Side-chain swaps in a minibinder against an ABC transporter ATP-binding protein

The target is an ABC transporter ATP-binding protein from the PVC group.

Target sequence: MSPGETVLRLHEVEKCYDEPQGVLHVLKKIELTVRRGEVVMITGPSGSGKTTMLQIAGCMIRPTAGCVEVAGRDMGQASESERLEARRQHLGFVFQSFHLLAALPVAENVALGLRLKRQPIDRGRVLEILGTLGIGSKAGKLPMHLSGGERQRVAIARALVGAPDLILADEPTSALDSNSAATVGRLLQQAAHEFQTAVVVTTHDPRLGSIADRRVSLESGVLHE

Starting binder sequence: SDPYAAISYFYELIKSVLIEYKEKLKSLKPGSPEWKKWKAKFDDVEEVYKKVKKEYEEKKAQQ

Co-folded model of the target and the binder:
Amino acid sequence: MSPGETVLRLHEVEKCYDEPQGVLHVLKKIELTVRRGEVVMITGPSGSGKTTMLQIAGCMIRPTAGCVEVAGRDMGQASESERLEARRQHLGFVFQSFHLLAALPVAENVALGLRLKRQPIDRGRVLEILGTLGIGSKAGKLPMHLSGGERQRVAIARALVGAPDLILADEPTSALDSNSAATVGRLLQQAAHEFQTAVVVTTHDPRLGSIADRRVSLESGVLHE
Amino acid sequence: SDPYAAISYFYELIKSVLIEYKEKLKSLKPGSPEWKKWKAKFDDVEEVYKKVKKEYEEKKAQQ
Repeated sequence: MSPGETVLRLHEVEKCYDEPQGVLHVLKKIELTVRRGEVVMITGPSGSGKTTMLQIAGCMIRPTAGCVEVAGRDMGQASESERLEARRQHLGFVFQSFHLLAALPVAENVALGLRLKRQPIDRGRVLEILGTLGIGSKAGKLPMHLSGGERQRVAIARALVGAPDLILADEPTSALDSNSAATVGRLLQQAAHEFQTAVVVTTHDPRLGSIADRRVSLESGVLHE
Repeated sequence: SDPYAAISYFYELIKSVLIEYKEKLKSLKPGSPEWKKWKAKFDDVEEVYKKVKKEYEEKKAQQ
């Protein structure tokens, strides 16, 4: 895909949930376009809909209304099989709580990113990415032996190793100290600027402000740029 | 973030790979060179799948 090409488009996206106390309108006519090579930071208070918006962008849940396009494909008419294939081919996820498989060594957690994309298990590539992230010496260790910052770097490596078009990061630094947060921020910016990946980050962490190419706020389900 | 949503993401993806590799194996003559190649891929994914499934079921039960 070409530099500057649209990787994610949300058009008039709405999300509602039926709750015992009535209908909850989480997202209200969201408009967002994200291009290859840019970092888009989505800020907003707890409960503003940030995680819901990432899950919709990631084809993990369907919007109630509106259109979602990923890598030029309209997901509104896509089957569940086609949505799963879009997640496999185009997406990488970084979760706030890391979600490393506790029973797998670091290198095997990263290799999962290749397995999920049906790519060959290239140990050289896995070790190269771990080295780039400054955790190569930890390749044989289990996640329990890592700090939170080290665990998040492994999660980023897992998301990147398959060369996704779009990385969706949900509060990637909120549980990290300042040095680890800065490192994670630089790695996400590098994914965008040097590898031409589209990157969307949800956060309220001021330590990430400098990595964003665009900042967008989400308040009570309304997106403001 | 939601631990169930995160493990569900990995579970759905790895399960689909396992199913695809299983179907590929069915199309090949058991014991052939190509079958042995795909059997190795399937066994590798199955080992990881079992670990992901165990965590998925644990998180699901907590819902």

All structures and binding outcomes described here are computed predictions, not measurements.

The first mutant carries E12L. In the starting design, Glu12 on the binder's first helix forms a salt bridge with the target's Arg87. The mutant is predicted to bind worse, and the swap is dropped. Leu12 only grazes the target's Leu84. Leucine cannot pair with the charge of an arginine, so the swap probably gives up a useful attraction for very little hydrophobic contact.

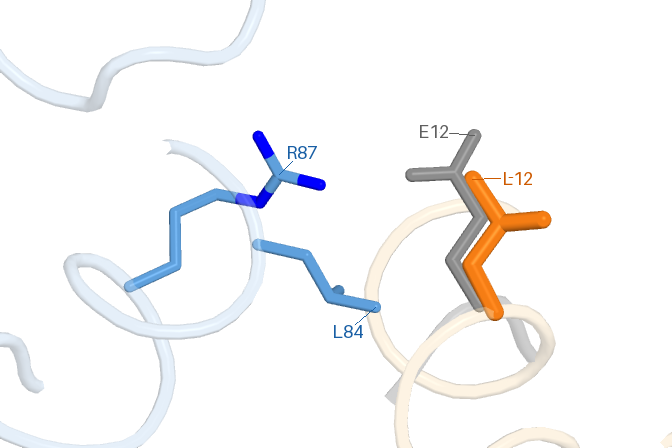
E12L, with the old side chain in gray, the new one in orange, and the target's Leu84 and Arg87 in blue. The close-ups each come from a single predicted structure, whose polar contacts are dashed; the description keeps to bonds found in a majority of the models.

E55G changes a glutamate on the binder's second helix that lightly brushes the target's Leu101. This mutant comes out far behind the starting design in the prediction. It has no reliable modelled placement on the target, so there are no new contacts to read. Glycine tends to destabilize helices, which may matter more here than the loss of one faint contact.

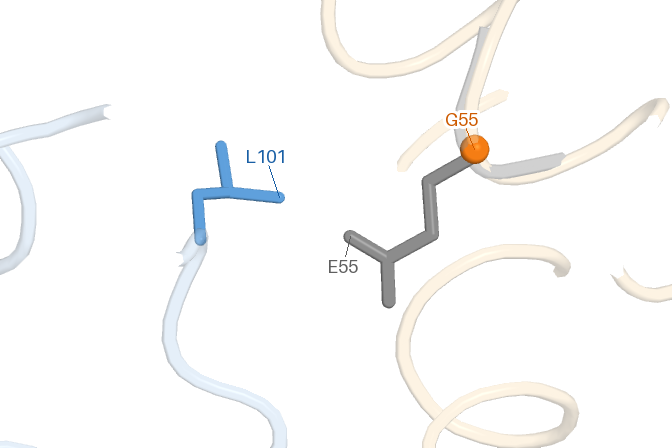
E55G beside the target's Leu101, with the mutant overlaid on the earlier design's pose.

P3Q and Y9L come together on the first helix. The binder's Pro3 rests against the target's His99, while Tyr9 lies against the target's Met60, Arg87, Phe93 and Phe95. Predicted binding is about the same, so the starting design stays. Gln3 still meets His99, and the binder's Asp2 gains a hydrogen bond to that histidine through its backbone. Leu9 retains only Phe93, and contacts elsewhere with the target's Leu112 and Ala103 disappear. Gains and losses may cancel, though neither swap is tested alone.

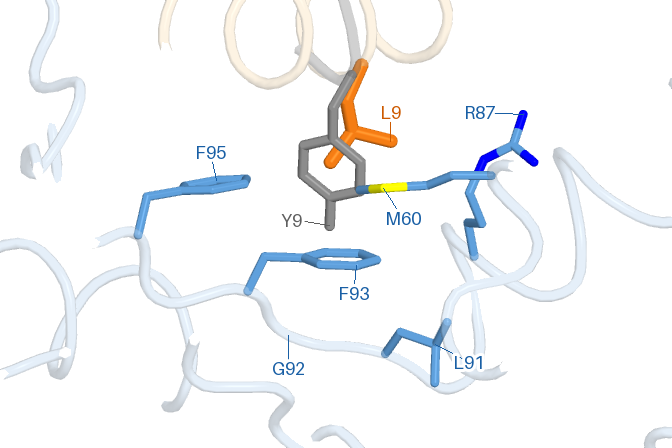
Y9L among target residues including Met60, Arg87, Phe93 and Phe95.

L13V shortens a first-helix leucine that sits against the target's Leu84, Arg88 and Leu116. The prediction puts this mutant far behind the starting design. Val13 keeps Leu116 and picks up the target's Leu112, but no longer reaches Leu84 or Arg88, and the binder's Tyr9 loses the target's Met60. Valine is shorter, branches next to the backbone and favors helices less, so it probably fills this space poorly.

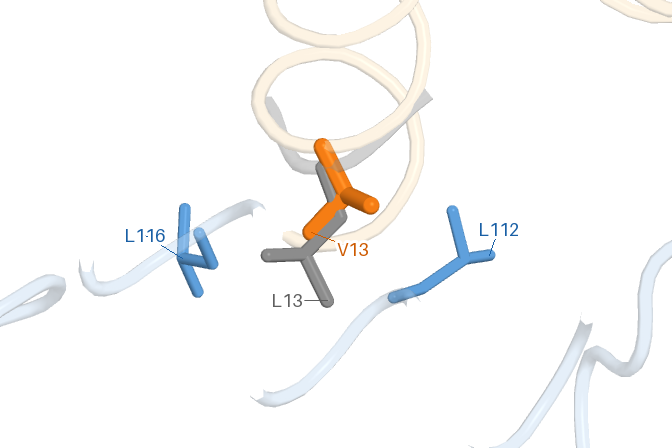
L13V near the target's Leu112 and Leu116, with the old binder overlaid on the new pose.

The next mutant combines A5S and F10Y on the first helix. Ala5 makes only glancing contact with the target's Gln55 and Met60, whereas Phe10 nestles among the target's Phe95, Leu112, Leu116 and Arg158. The pair is predicted to bind better and becomes the best design so far.

Tyr10 stays against Leu112, Leu116 and Arg158 and adds a hydrogen bond to the arginine, while Ser5 just skims the target's Phe95 and His99. The binder's Ile7, Leu13 and Ile14 gain contacts with the target's Leu101, Arg87 and Leu112, respectively. A ring tipped with a hydroxyl plausibly suits a hydrophobic patch edged by arginine, but the gain belongs to the two swaps together.

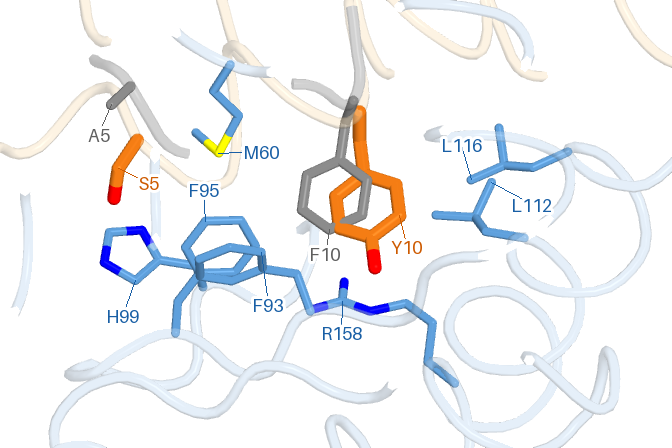
F10Y and A5S with target residues including Phe95, His99, Leu112, Leu116 and Arg158.

On this new background, L13F replaces the leucine that now touches the target's Leu84, Arg87, Arg88 and Leu116. Predicted binding is much worse, and leucine stays. Phe13 touches the same residues, while the binder's Val17 loses its contact with Leu116. The contacts alone hardly explain so large a drop, though the bulky ring may crowd its neighbors. With both a smaller and a larger residue behind in the prediction, the site seems to select for leucine's shape.

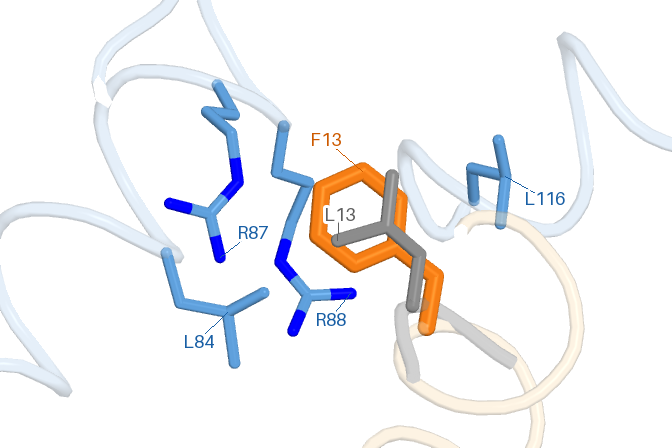
L13F surrounded by the target's Leu84, Arg87, Arg88 and Leu116.

S16G and Y21N lie farther along the first helix. Ser16 leans on the target's Leu84, and Tyr21 has no lasting contact with the target. The prediction is essentially unchanged, and neither swap is kept. Neither new residue holds on to the target, and the binder's Leu13 loses the target's Arg87 and Arg88. Elsewhere, the binder's Lys41 gains hydrogen bonds to the target's backbone at Lys117 and Gln119, and Asp44 gains a salt bridge to the target's Arg123. These polar links may offset the lost packing.

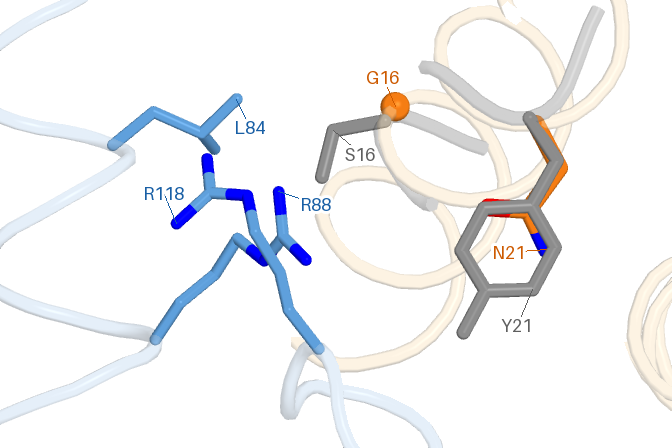
S16G and Y21N with the target's Leu84, Arg88 and Arg118.

P3E alters the start of the first helix, where Pro3 now only grazes the target's His99. This mutant comes out ahead in the prediction, so Glu3 joins Ser5 and Tyr10 in the best design so far. Glu3 lies against His99 and hydrogen-bonds to it through its own backbone. The binder's Asp2 also gains hydrogen bonds, to His99 and to the backbone of the target's Ser97, although Ile14 loses the target's Leu112.

Proline has a constrained backbone with no amide hydrogen, so removing it may let this end of the helix settle against the target's loop. That would fit the backbone hydrogen bond seen in the earlier P3Q mutant, where Y9L could have masked a benefit.

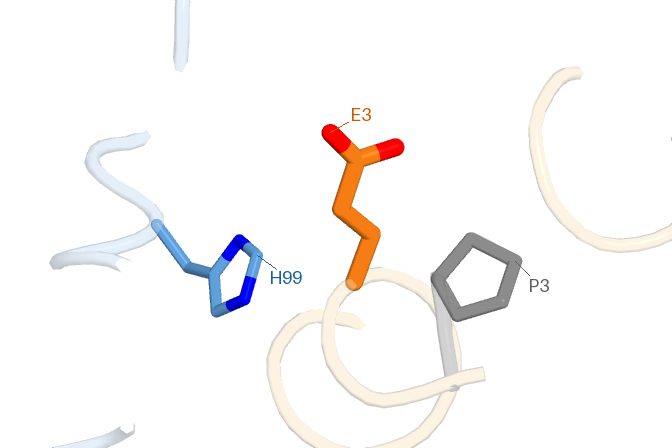
P3E next to the target's His99.

D2P and S5A are tried together. The binder's Asp2 touches and hydrogen-bonds to the target's His99, bonds to the target's backbone at Gln96 and Ser97, and sits near the like charge of the target's Asp170. Ser5 brushes the target's Gln55 and Phe95. The mutant is predicted to bind worse and is set aside. Pro2 keeps just a trace of contact with His99, and Ala5 has no stable partner. Losing the aspartate's hydrogen bonds is a likely cause, although the effect of S5A cannot be separated out.

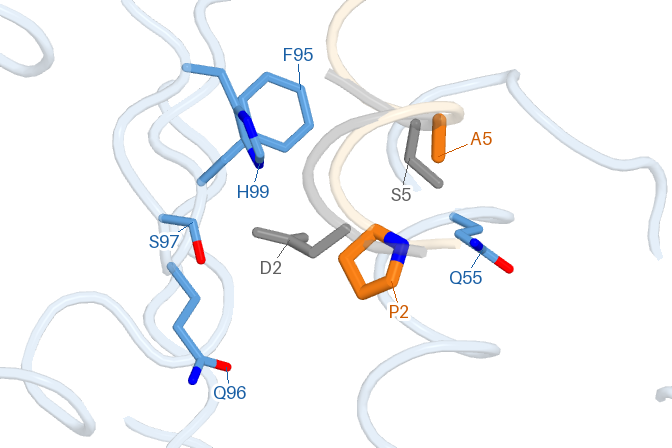
D2P and S5A with the target's Gln55, Phe95, Gln96, Ser97 and His99.

E55P acts on the second helix. In the best design so far, Glu55 rests on the target's Leu101 and hydrogen-bonds to the backbone of its Ala102. In the prediction, this mutant comes out behind. Pro55 makes no persistent contact, and the binder's Asp2 loses its bond to the backbone of the target's Ser97. Proline and glycine both lack glutamate's reach and both disfavor helices, so either property could underlie the results at this position.

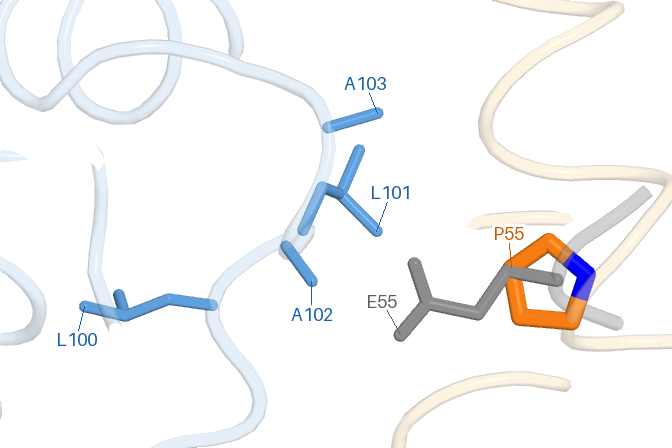
E55P beside the target's Leu100, Leu101, Ala102 and Ala103.

S1M and K59I sit at opposite ends of the binder, in the opening loop and on the second helix. Neither old residue holds a contact with the target. The mutant comes out about level in the prediction and is not carried forward. Met1 reaches the target's Gln55, Met60, Phe93 and Phe95, and its backbone hydrogen-bonds to the target's Asp170, while Ile59 finds no partner. The binder's Asp2 is no longer near Asp170, but it loses hydrogen bonds to the target's Ser97 and His99. One set of interactions appears to replace another.

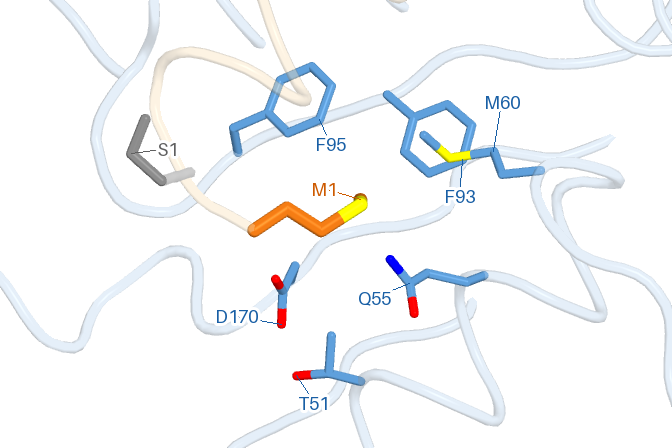
S1M near the target's Gln55, Met60, Phe93, Phe95 and Asp170, with the old binder overlaid on the new pose.

D43E lengthens an acidic side chain on the second helix that has no regular partner on the target. Predicted binding hardly moves, and Asp43 stays. Glu43 does not engage the target either. A swap that preserves charge outside the interface presumably has little to act on.

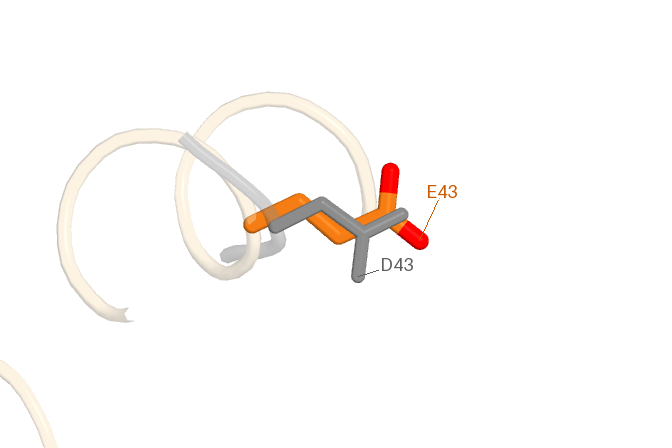
D43E, with no target residue close enough to be drawn.

E12D and V17I both change the first helix. Glu12 makes its salt bridge with the target's Arg87, and Val17 touches the target's Leu116. Together they are predicted to bind far worse than the best design so far. Asp12 has only faint contact with the target's Leu84 and Arg87, while Ile17 meets the target's Arg88, Arg115 and Leu116. Aspartate keeps the charge but seems too short for the salt bridge, which E12L also removes. The extra bulk of Ile17 may contribute as well.

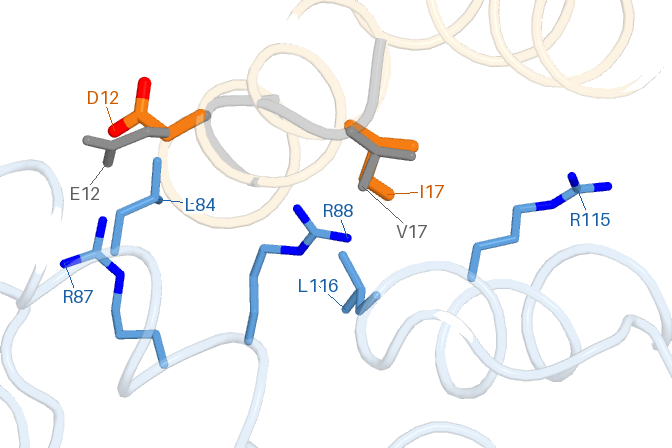
V17I and E12D with the target's Leu84, Arg87, Arg88, Arg115 and Leu116.

S16E replaces a first-helix serine that now both touches the target's Leu84 and hydrogen-bonds to its Arg88. The mutant falls far behind in the prediction and is discarded. Glu16 keeps the Leu84 contact but not the hydrogen bond, and the binder's Glu20 loses its salt bridge to Arg88. An acid placed near an arginine need not pair with it. Since glycine is tolerated here alongside Y21N, the likelier problem is added bulk or a negative charge one helical turn from both Glu12 and Glu20.

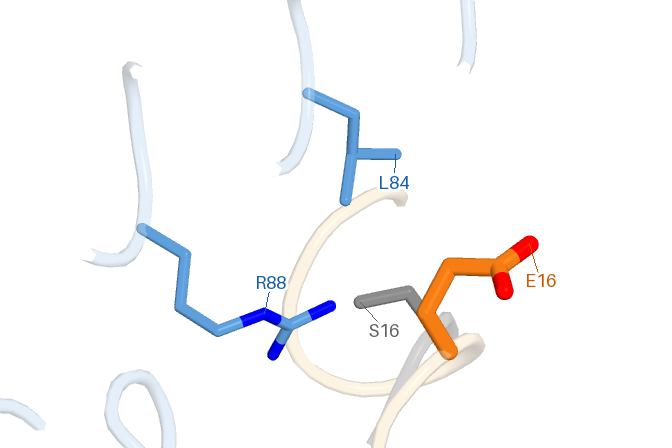
S16E beside the target's Leu84 and Arg88.

E20Q is paired with K59I. On the first helix, Glu20 forms salt bridges with the target's Arg88 and Arg118 and lies along the latter, while Lys59 on the second helix has no settled contact. This mutant is predicted to bind better, and both swaps enter the best design so far.

Gln20 stays against Arg118 and hydrogen-bonds to both it and the target's Glu85, while Ile59 remains unengaged. The binder's Tyr9 loses the target's Arg87, and Ser16 loses its bond to Arg88. An amide can donate as well as accept hydrogen bonds, which may suit a spot between an acid and a base better than a negative charge does. That makes E20Q the more plausible contributor, but it is never tested alone.

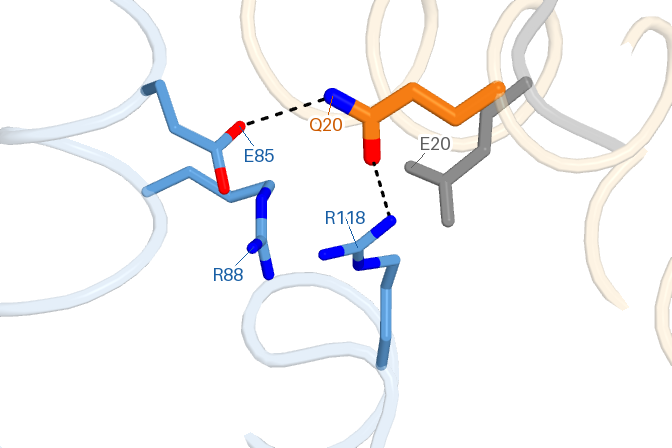
E20Q with the target's Glu85, Arg88 and Arg118.

E3R and V17T change two separate parts of the first helix. Glu3 rests on the target's His99, and Val17 now sits among the target's Arg88, Leu116 and Arg118. The prediction places the pair far behind, so neither is kept. Arg3 still touches His99, but Thr17 retains only Arg118. The binder's Asp2 loses its backbone bond to His99 and Gln20 its bond to the target's Glu85, although Tyr9 regains the target's Arg87. Threonine's hydroxyl may be ill suited to packing against leucine, and the charge reversal at position 3 could also play a part.

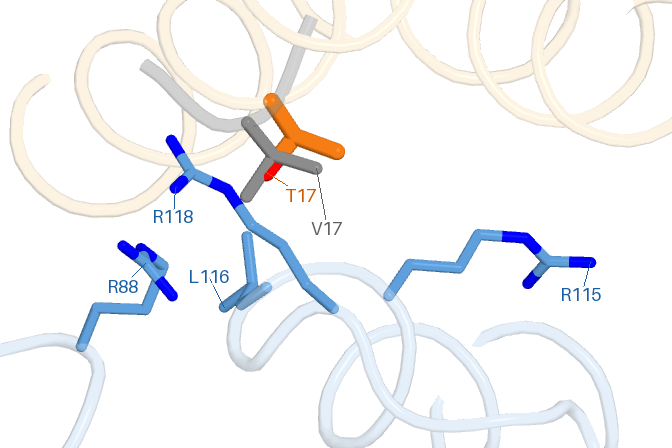
V17T among the target's Arg88, Arg115, Leu116 and Arg118.

I14Q and Y21F also lie on the first helix, where Ile14 contacts the target's Leu116 and Tyr21 now rests against its Arg118. This mutant is predicted to bind much worse and is dropped. Gln14 only skims the target's Leu112, Arg115 and Leu116, whereas Phe21 keeps the Arg118 contact. Hydrogen bonds from the binder's Asp2 and Gln20 to the target's His99 and Glu85, respectively, are lost too. A polar amide on a hydrophobic patch is a reasonable explanation, though the missing tyrosine hydroxyl cannot be ruled out.

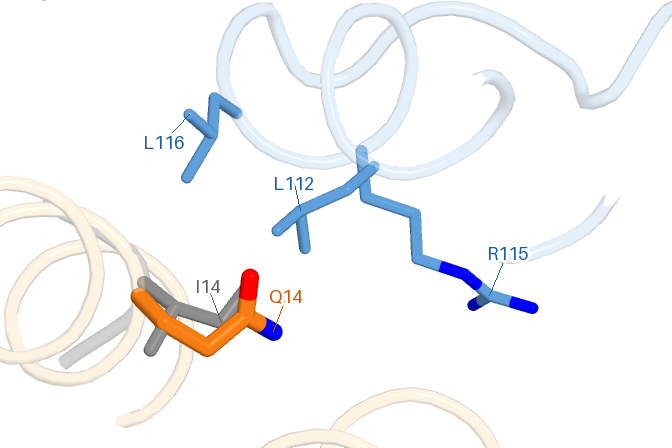
I14Q near the target's Leu112, Arg115 and Leu116.

The best design overall carries P3E, A5S, F10Y, E20Q and K59I. It is predicted to bind far better than the starting design, and its interface is modelled with confidence.

Final binder sequence: SDEYSAISYYYELIKSVLIQYKEKLKSLKPGSPEWKKWKAKFDDVEEVYKKVKKEYEEIKAQQ

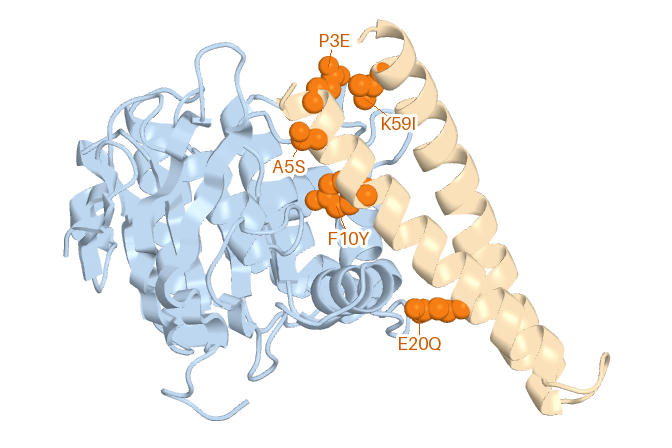
The whole final complex, with the target in pale blue, the binder in pale orange and the side chains that differ from the start as orange spheres.

Against this target, the predictions favor a first helix with a closely fitted hydrophobic face. The binder's Ala6, Tyr9 and Tyr10 cover the area around the target's Phe95, with Tyr10 also hydrogen-bonding to the target's Arg158. The binder's Leu13, Ile14 and Val17 gather around the target's Leu116, and the evidence for a specific shape is clearest for leucine at position 13.

Around that face, the predictions favor polar side chains of suitable length. These are an aspartate at binder position 2 and a glutamate in place of proline at 3 for the target's His99 loop, a glutamate at 12 for its Arg87, a small residue at 16 beside its Leu84, and a glutamine at 20 between its Glu85 and Arg118. On the second helix, Asp44 and Val48 meet the target's Arg115, Lys51 meets its Leu104, and Val52 and Glu55 meet its Leu101.

The predictions disfavor valine or phenylalanine at binder position 13, glutamate at 16, glycine or proline at 55, and loss of the salt bridge at 12. Proline at 2 and polar residues at 14 or 17 also look best avoided, although those lessons, like the preferences for Tyr10 and Gln20, rest on paired swaps.